The target is a response regulator from a Betaproteobacteria bacterium.

Target sequence: MPLRVLIADDDRDTATMLAMVLRDEGHELHTSLRGDEVLEACRLLRPDVVIVDINMPGMSGYAIARELRERHGTLAPLLIAISGVWTRTSDRMVGTAVGFDHYLLKPCEPKEVVRLIEPLRSGLGESGAA

Starting minibinder sequence: MNYSKEAKQAMGALYLAAEELGMTKEEISRFMDFIDEIMPGLDMRSEEDYQKLIRLVEEFLRDKLGFSEEEIEEFIRLFKRQYRRLQQ

Here is the predicted structure of the unmutated complex.
């Protein structure tokens, strides 16, 4: 079953490459280049997965995650952070505290993203059946 | 180093408060570097260490970033609000 995936990254090349790979895996892809657009996109699309670059113009990925968790609860969407640098310990702790499920470094391997979201497609993470 | 849930929540609250106050990216980066330096020495489940965190943050904002007392008071107010929200 295809997932709706929103990719929020202002780096067009990164967003395009990841979207192409995930689309080839059968998922529905949408992209945002600005953080301030992500919350409205989530309201309209109700994505299953949101992949957020921490350092975006407008609203930071951490603030986006906090808002999404307050609006939609802790189980949906699956939130994946991506960051372009080795982060300080506090950056990872902030990510956990605001509600990210996973934290990846750029350049992230598209196959790693495919692996992370696959349980949702199979329904394993969808109903809380675990 | 394994951080307690409270320490993670404090770090999240500090970051979000810094953004809400309108700190620049450079200020936030320097601030979070400082937070990384001090958090291993604190037990955020301890009221004494919670208050120590607040004092250390106030000193950093004043002495290293040059914030006014009014800005520091607002930051602490924002931090406490974010901390409560993350604990829910």
């Amino acid at each position: 079953m295809p997932l709706r995936v929103l990719i929020a990254d202002d780096d067009r090349d990164t967003a395009t490459m990841l979207a192409m790979v995930l689309r080839d895996e059968g998922h529905e892809l949408h992209t945002s280049l600005r953080g301030d657009e992500v919350l409205e996109a989530c309201r309209l699309l109700r994505p299953d997965v949101v992949i957020v670059d921490i350092n975006m113009p407008g609203m930071s990925g951490y603030a986006i995650a906090r808002e999404l968790r307050e609006r939609h609860g802790t189980l949906a969407p699956l939130l994946i952070a991506i960051s372009g640098v080795w982060t300080r310990t506090s950056d990872r702790m902030v990510g956990t505290a605001v509600g990210f499920d996973h934290y990846l470094l750029k350049p992230c391997e598209p196959k790693e993203v495919v692996r992370l979201i696959e349980p949702l497609r199979s329904g394993l993470g969808e109903s809380g059946a675990a | 180093m394994n951080y307690s849930k409270e320490a993670k929540q404090a770090m999240g609250a500090l970051y979000l408060a810094a953004e809400e106050l309108g700190m620049t990216k450079e200020e936030i980066s320097r601030f979070m570097d400082f937070i990384d330096e001090i958090m291993p020495g604190l037990d955020m489940r301890s009221e004494e260490d919670y208050q120590k965190l607040i004092r250390l943050v106030e000193e950093f904002l004043r002495d290293k970033l040059g914030f006014s007392e009014e800005e520091i008071e607002e930051f602490i107010r924002l931090f406490k609000r974010q901390y409560r929200r993350l604990q829910q």

All structures and binding effects described here are computational predictions, not measurements.

The first mutant puts arginine in place of the binder's Tyr3, and it scores below the starting design, our initial baseline. Tyr3 sits in a loop near the N-terminus and rests against the target's Thr89 and Met93, which the arginine only grazes. An aromatic ring probably covers this uncharged patch better than a flexible, charged side chain can.

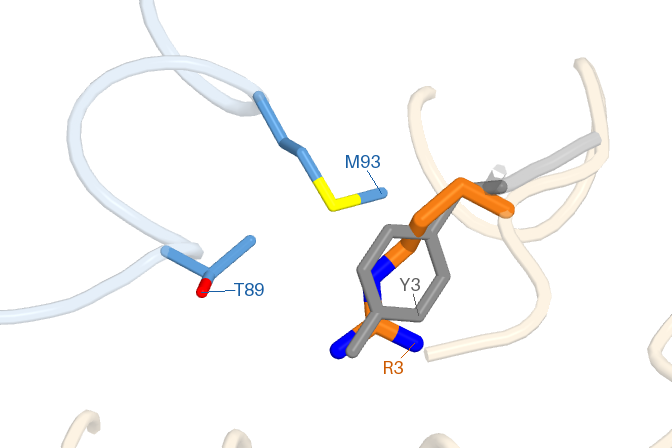
Arginine in place of Tyr3, with the old side chain in gray, the new one in orange, and the target's Thr89 and Met93 in blue. Each close-up shows one of several predicted models, with close polar atoms joined by dashes; the text goes by what most predictions agree on, which may be fewer bonds.

With leucine in place of Asp36, in the binder's second helix, predicted affinity falls sharply. The aspartate lies against the target's Arg88 and Ser90, hydrogen bonding to the backbone of Thr89 and Ser90 and to the Ser90 side chain. Leucine has a similar branched shape but no polar side-chain atoms, which may be why the mutant has no reliably predicted binding mode.

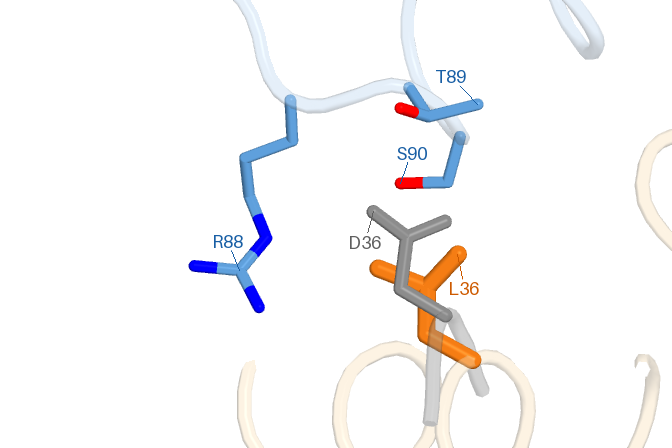
Leucine in place of Asp36, beside the target's Arg88, Thr89 and Ser90.

Glutamine in place of Asp36 also makes a much poorer predicted binder, and its placement on the target is uncertain. Glutamine can form hydrogen bonds, but it is neutral and one carbon longer. Polarity alone seems insufficient to reproduce the aspartate's fit against the target's Thr89 and Ser90.

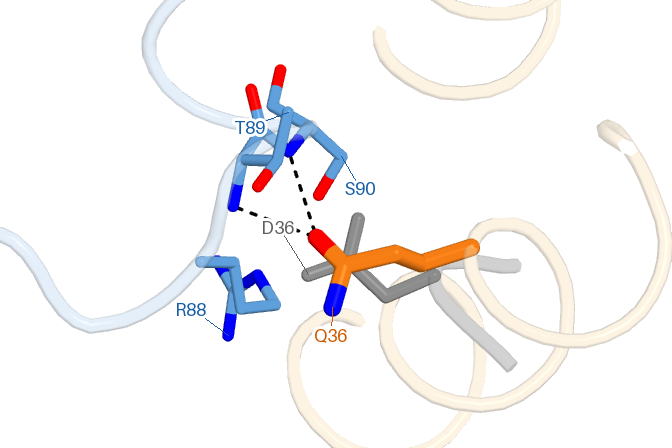
Glutamine in place of Asp36, with target residues Arg88, Thr89 and Ser90.

Tryptophan in place of Glu19, in the binder's first helix, sends computed binding far down. Glu19 hydrogen bonds to the target's Ser60, whereas the mutant yields no trustworthy complex. The indole cannot accept a hydrogen bond as a carboxylate does, and its bulk may also be hard to accommodate.

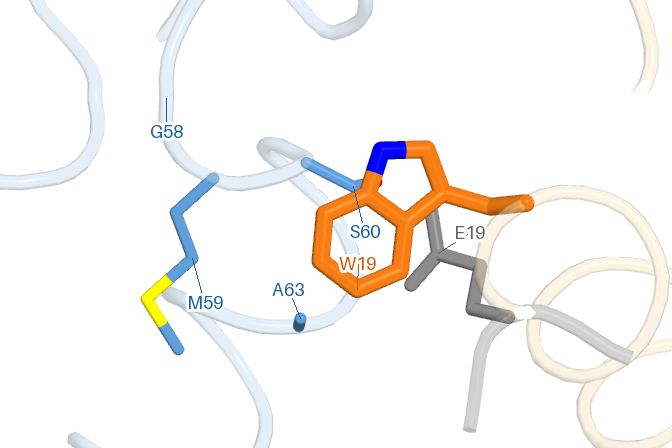
Tryptophan in place of Glu19, near the target's Gly58, Met59, Ser60 and Ala63.

One turn back along that helix, aspartate in place of Tyr15 ranks far lower than the baseline. The tyrosine nestles against the target's Tyr62 and Val94, and without it the binder cannot be positioned with confidence. A short, charged side chain would presumably leave this hydrophobic surface uncovered, and would be costly to bury there.

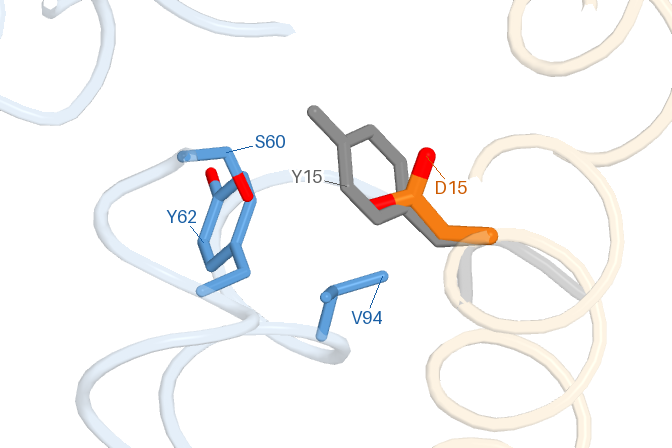
Aspartate in place of Tyr15, overlaid on the baseline's pose, with the target's Ser60, Tyr62 and Val94.

Asparagine in place of Leu86, in the binder's fourth helix, scores far below the baseline. Leucine contacts the target's Arg66 and Ala97, while the prediction for the mutant is too uncertain to assign contacts. A polar amide is probably a poor partner for the alanine methyl and the aliphatic stem of the arginine.

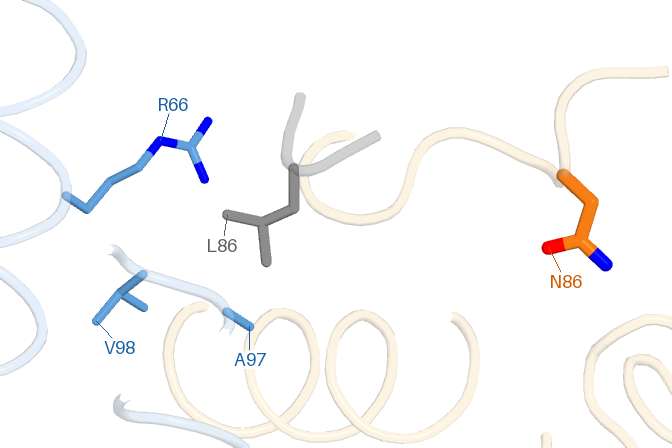
Asparagine in place of Leu86, overlaid on the baseline's pose, with the target's Arg66, Ala97 and Val98.

With lysine in place of Ser29, in the binder's second helix, predicted affinity falls. The serine hydrogen bonds to the target's Arg88. Lysine gives up that bond and brings a positive charge close to the arginine's own, so repulsion likely adds to the loss. The starting design remains the baseline.

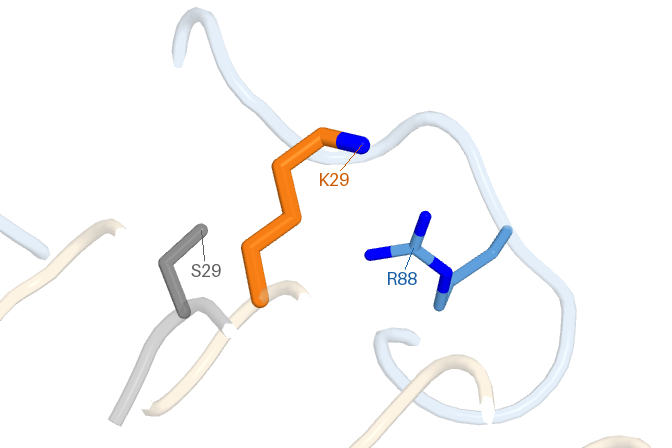
Lysine in place of Ser29, next to the target's Arg88.

Phenylalanine in place of Leu16, in the binder's first helix, gives a better predicted binder. Leucine touches only Val98 on the target; the ring keeps that contact and also reaches Tyr62, Ala63 and Arg66. The larger hydrophobic side chain appears to fill space that leucine leaves open.

Contacts shift elsewhere too. The binder's Ile28 now meets the target's Trp86, and the binder's Met32 settles against the target's Ser90 and forms a backbone hydrogen bond to it, although the binder's Leu86 loses touch with the target's Ala97. Some of the gain may come from this wider adjustment. The Phe16 mutant becomes the baseline.

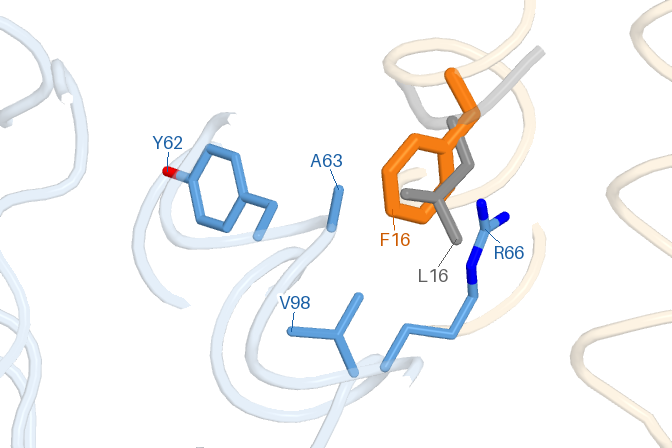
Phenylalanine in place of Leu16, with the target's Tyr62, Ala63, Arg66 and Val98.

On this background, histidine in place of Arg85, in the binder's fourth helix, makes computed binding go down steeply. Arg85 lies against the target's Arg66 despite their like charges, and in this baseline forms salt bridges with the target's Glu67 and Glu70. Histidine manages only a hydrogen bond to Glu70. The binder's Leu86 also parts from Arg66, while its Tyr3 picks up a contact with the target's Thr89. Being shorter and mostly neutral, histidine probably lacks both the reach and the charge to serve the acidic pair.

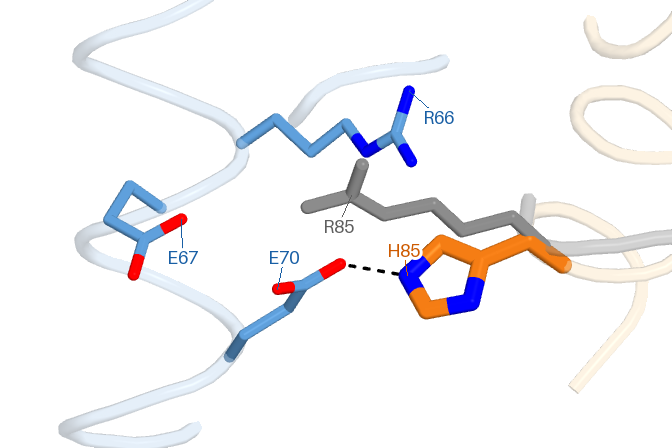
Histidine in place of Arg85, with the target's Arg66, Glu67 and Glu70.

Aspartate in place of the binder's Ser29 ranks much lower than the baseline. Here the serine holds the target's Arg88 through both backbone and side-chain hydrogen bonds, and aspartate exchanges these for a salt bridge. That looks attractive locally, but the binder's Ile28 comes away from the target's Trp86, and its Met32 loses both packing and the backbone hydrogen bond with the target's Ser90. These losses seem to outweigh the charge pair and an added contact between the binder's Tyr3 and the target's Thr89.

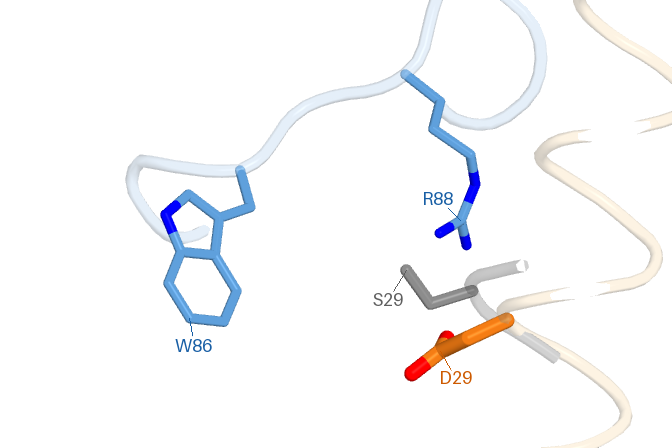
Aspartate in place of Ser29, with the target's Trp86 and Arg88.

Proline in place of Lys8, in the binder's first helix, is a poorer predicted binder. Lysine stretches across the target's Met93 and Thr96, whereas proline reaches only Met93. The lost contact may account for the drop, and proline, which has no backbone amide hydrogen, may also strain the helix.

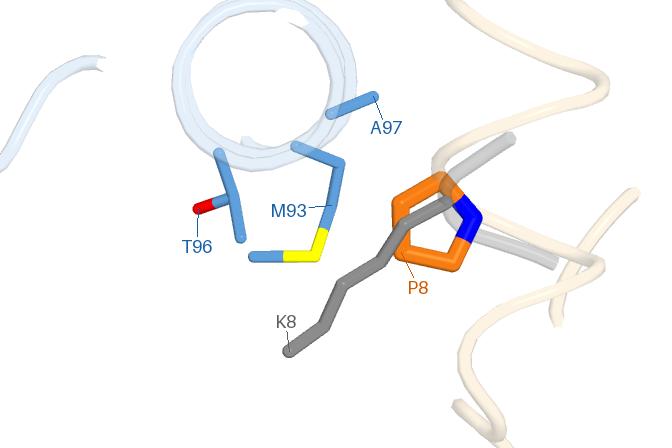
Proline in place of Lys8, near the target's Met93, Thr96 and Ala97.

With glutamate in place of the binder's Asp36, predicted affinity falls a long way. The aspartate's hydrogen bonds to the target's Thr89 and Ser90 give way to a poorly defined complex, even though the charge is unchanged. Together with the leucine and glutamine mutants, this suggests that the site needs a carboxylate at just the distance from the helix that aspartate provides.

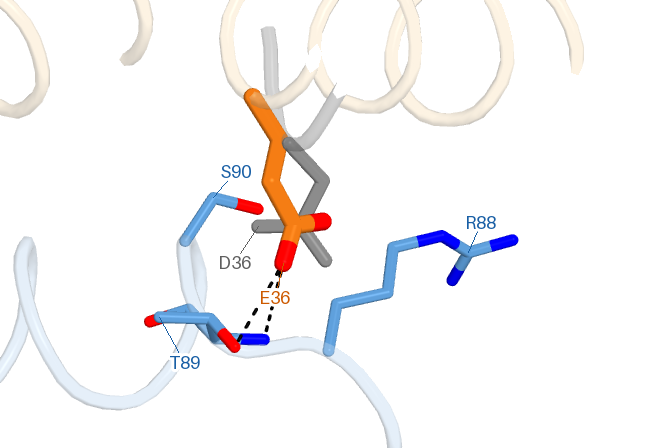
Glutamate in place of Asp36, beside the target's Arg88, Thr89 and Ser90.

Asparagine in place of Gly41, in the binder's second helix, scores about level with the baseline. Neither residue makes lasting contact with the target, which fits the lack of effect. The mutation is not carried forward.

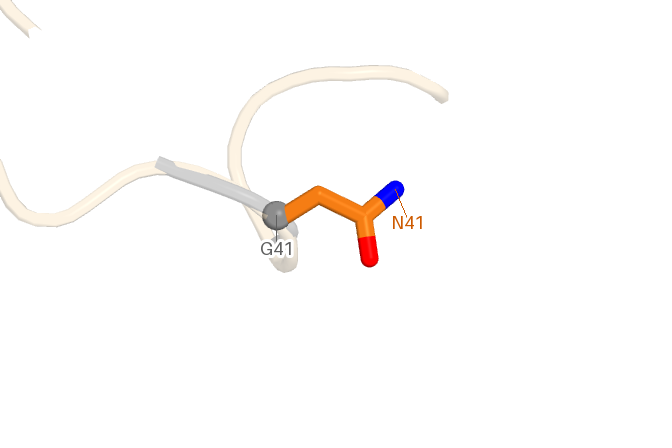
Asparagine in place of Gly41, with no target residue near enough to draw.

Arginine in place of Tyr50, in the binder's third helix, makes computed binding go up. Neither side chain engages the target consistently, so the contacts do not explain the gain. An effect on the binder's own fold or overall charge is possible, but that is conjecture. Arg50 joins Phe16 in the baseline.

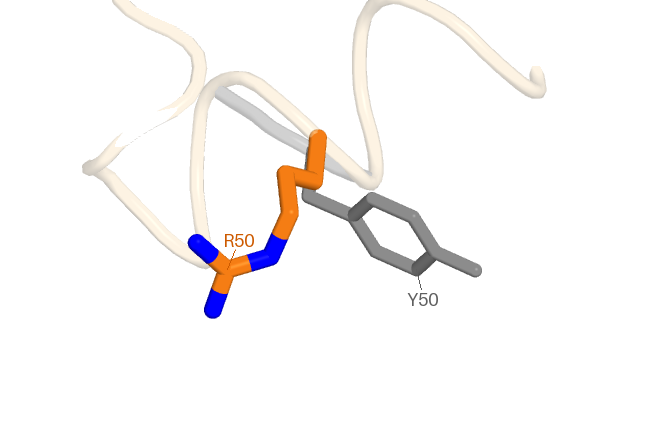
Arginine in place of Tyr50, with no target residue close enough to show.

Aspartate in place of the binder's Ser29, now with Arg50 present, again scores far below the baseline. A salt bridge once more replaces the serine's hydrogen bonds to the target's Arg88. This time the binder's Lys25 loses a hydrogen bond to the target's Asn55, and its Met32 again stops packing against the target's Ser90. In both backgrounds, then, the charge pair appears to form at the expense of neighbouring contacts along the second helix.

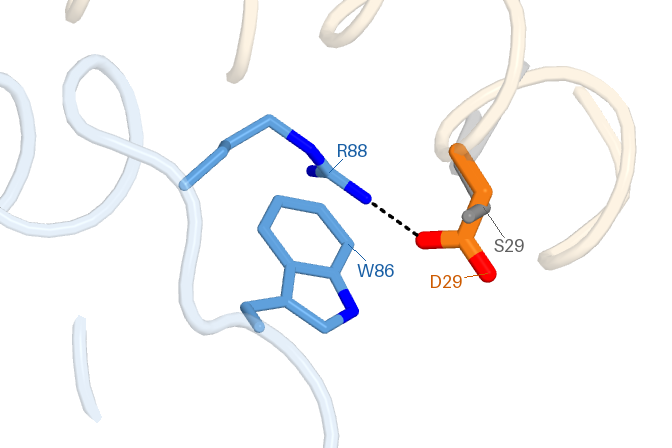
Aspartate in place of Ser29 in the Arg50 background, with the target's Trp86 and Arg88.

Tyrosine in place of Met11, in the binder's first helix, produces a far poorer predicted binder. Both side chains lie against the target's Ser90 and Met93, so the visible differences are elsewhere. The binder's Lys25 loses its hydrogen bond to the target's Asn55, and its Ile28 and Met32 separate from the target's Trp86 and Arg88, respectively. Where flexible methionine can adapt to the surface, the rigid ring may prop the binder in a position that loosens its second helix from the target.

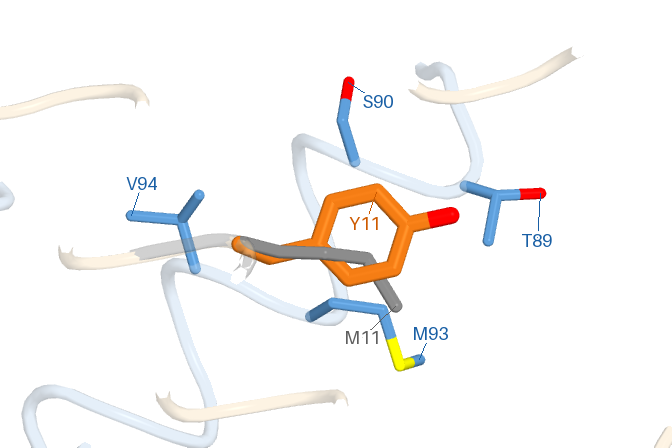
Tyrosine in place of Met11, with the target's Thr89, Ser90, Met93 and Val94.

Leucine in place of the binder's Ser29 ranks far lower than the baseline. Its side chain cannot hydrogen bond to the target's Arg88 as serine's does, and no dependable arrangement of the complex emerges. Since positive, negative and hydrophobic replacements all do worse, serine's advantage probably lies in being small, neutral and polar at once.

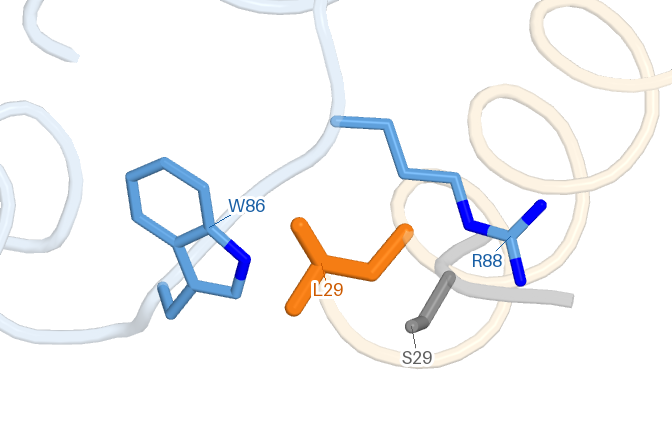
Leucine in place of Ser29, near the target's Trp86 and Arg88.

The best design overall carries phenylalanine in place of Leu16 and arginine in place of Tyr50. It ranks far higher than the starting design, and its interface is predicted with confidence.

Final sequence: MNYSKEAKQAMGALYFAAEELGMTKEEISRFMDFIDEIMPGLDMRSEEDRQKLIRLVEEFLRDKLGFSEEEIEEFIRLFKRQYRRLQQ

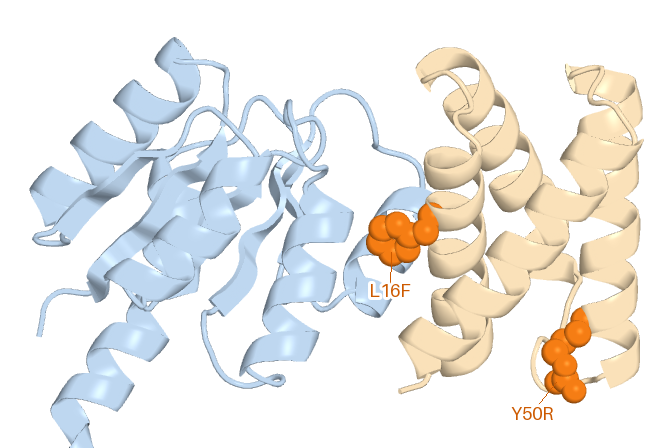
The whole final complex, with the target in pale blue, the binder in pale orange, and the mutated side chains Phe16 and Arg50 as orange spheres.

Against this target, the predictions favor a binder that combines well-fitted hydrophobic packing with precisely placed polar groups. On the binder's first helix, they favor aromatic rings at positions 15 and 16 to cover the target's Tyr62, Val94 and Val98, and a hydrogen bond acceptor such as Glu19 for the target's Ser60. Around the target's Met93, the preferred binder residues are an aromatic Tyr3, a long Lys8 and a flexible Met11. Added bulk has to suit its site, since a ring helps at position 16 but is costly at 11 and 19.

On the binder's second helix, the predictions favor aspartate specifically at position 36, facing the target's Thr89 and Ser90, and a small, neutral serine at 29, facing its Arg88. The binder's Asp33 forms a salt bridge with that arginine, and its Lys25, Ile28 and Met32 extend the contact surface, though none of these is tested by mutation. On the fourth helix, a long, positive side chain at 85 suits the target's Glu67 and Glu70, and a hydrophobic one at 86 suits the flank of its Arg66. Arg50 is favored away from the interface, for reasons the contacts leave open.

The changes to avoid, on these predictions, are polar or charged replacements for the binder's hydrophobic packing residues, proline in the first helix, longer or nonpolar substitutes for Ser29 and Asp36, and a new salt bridge that comes at the price of the contacts around it.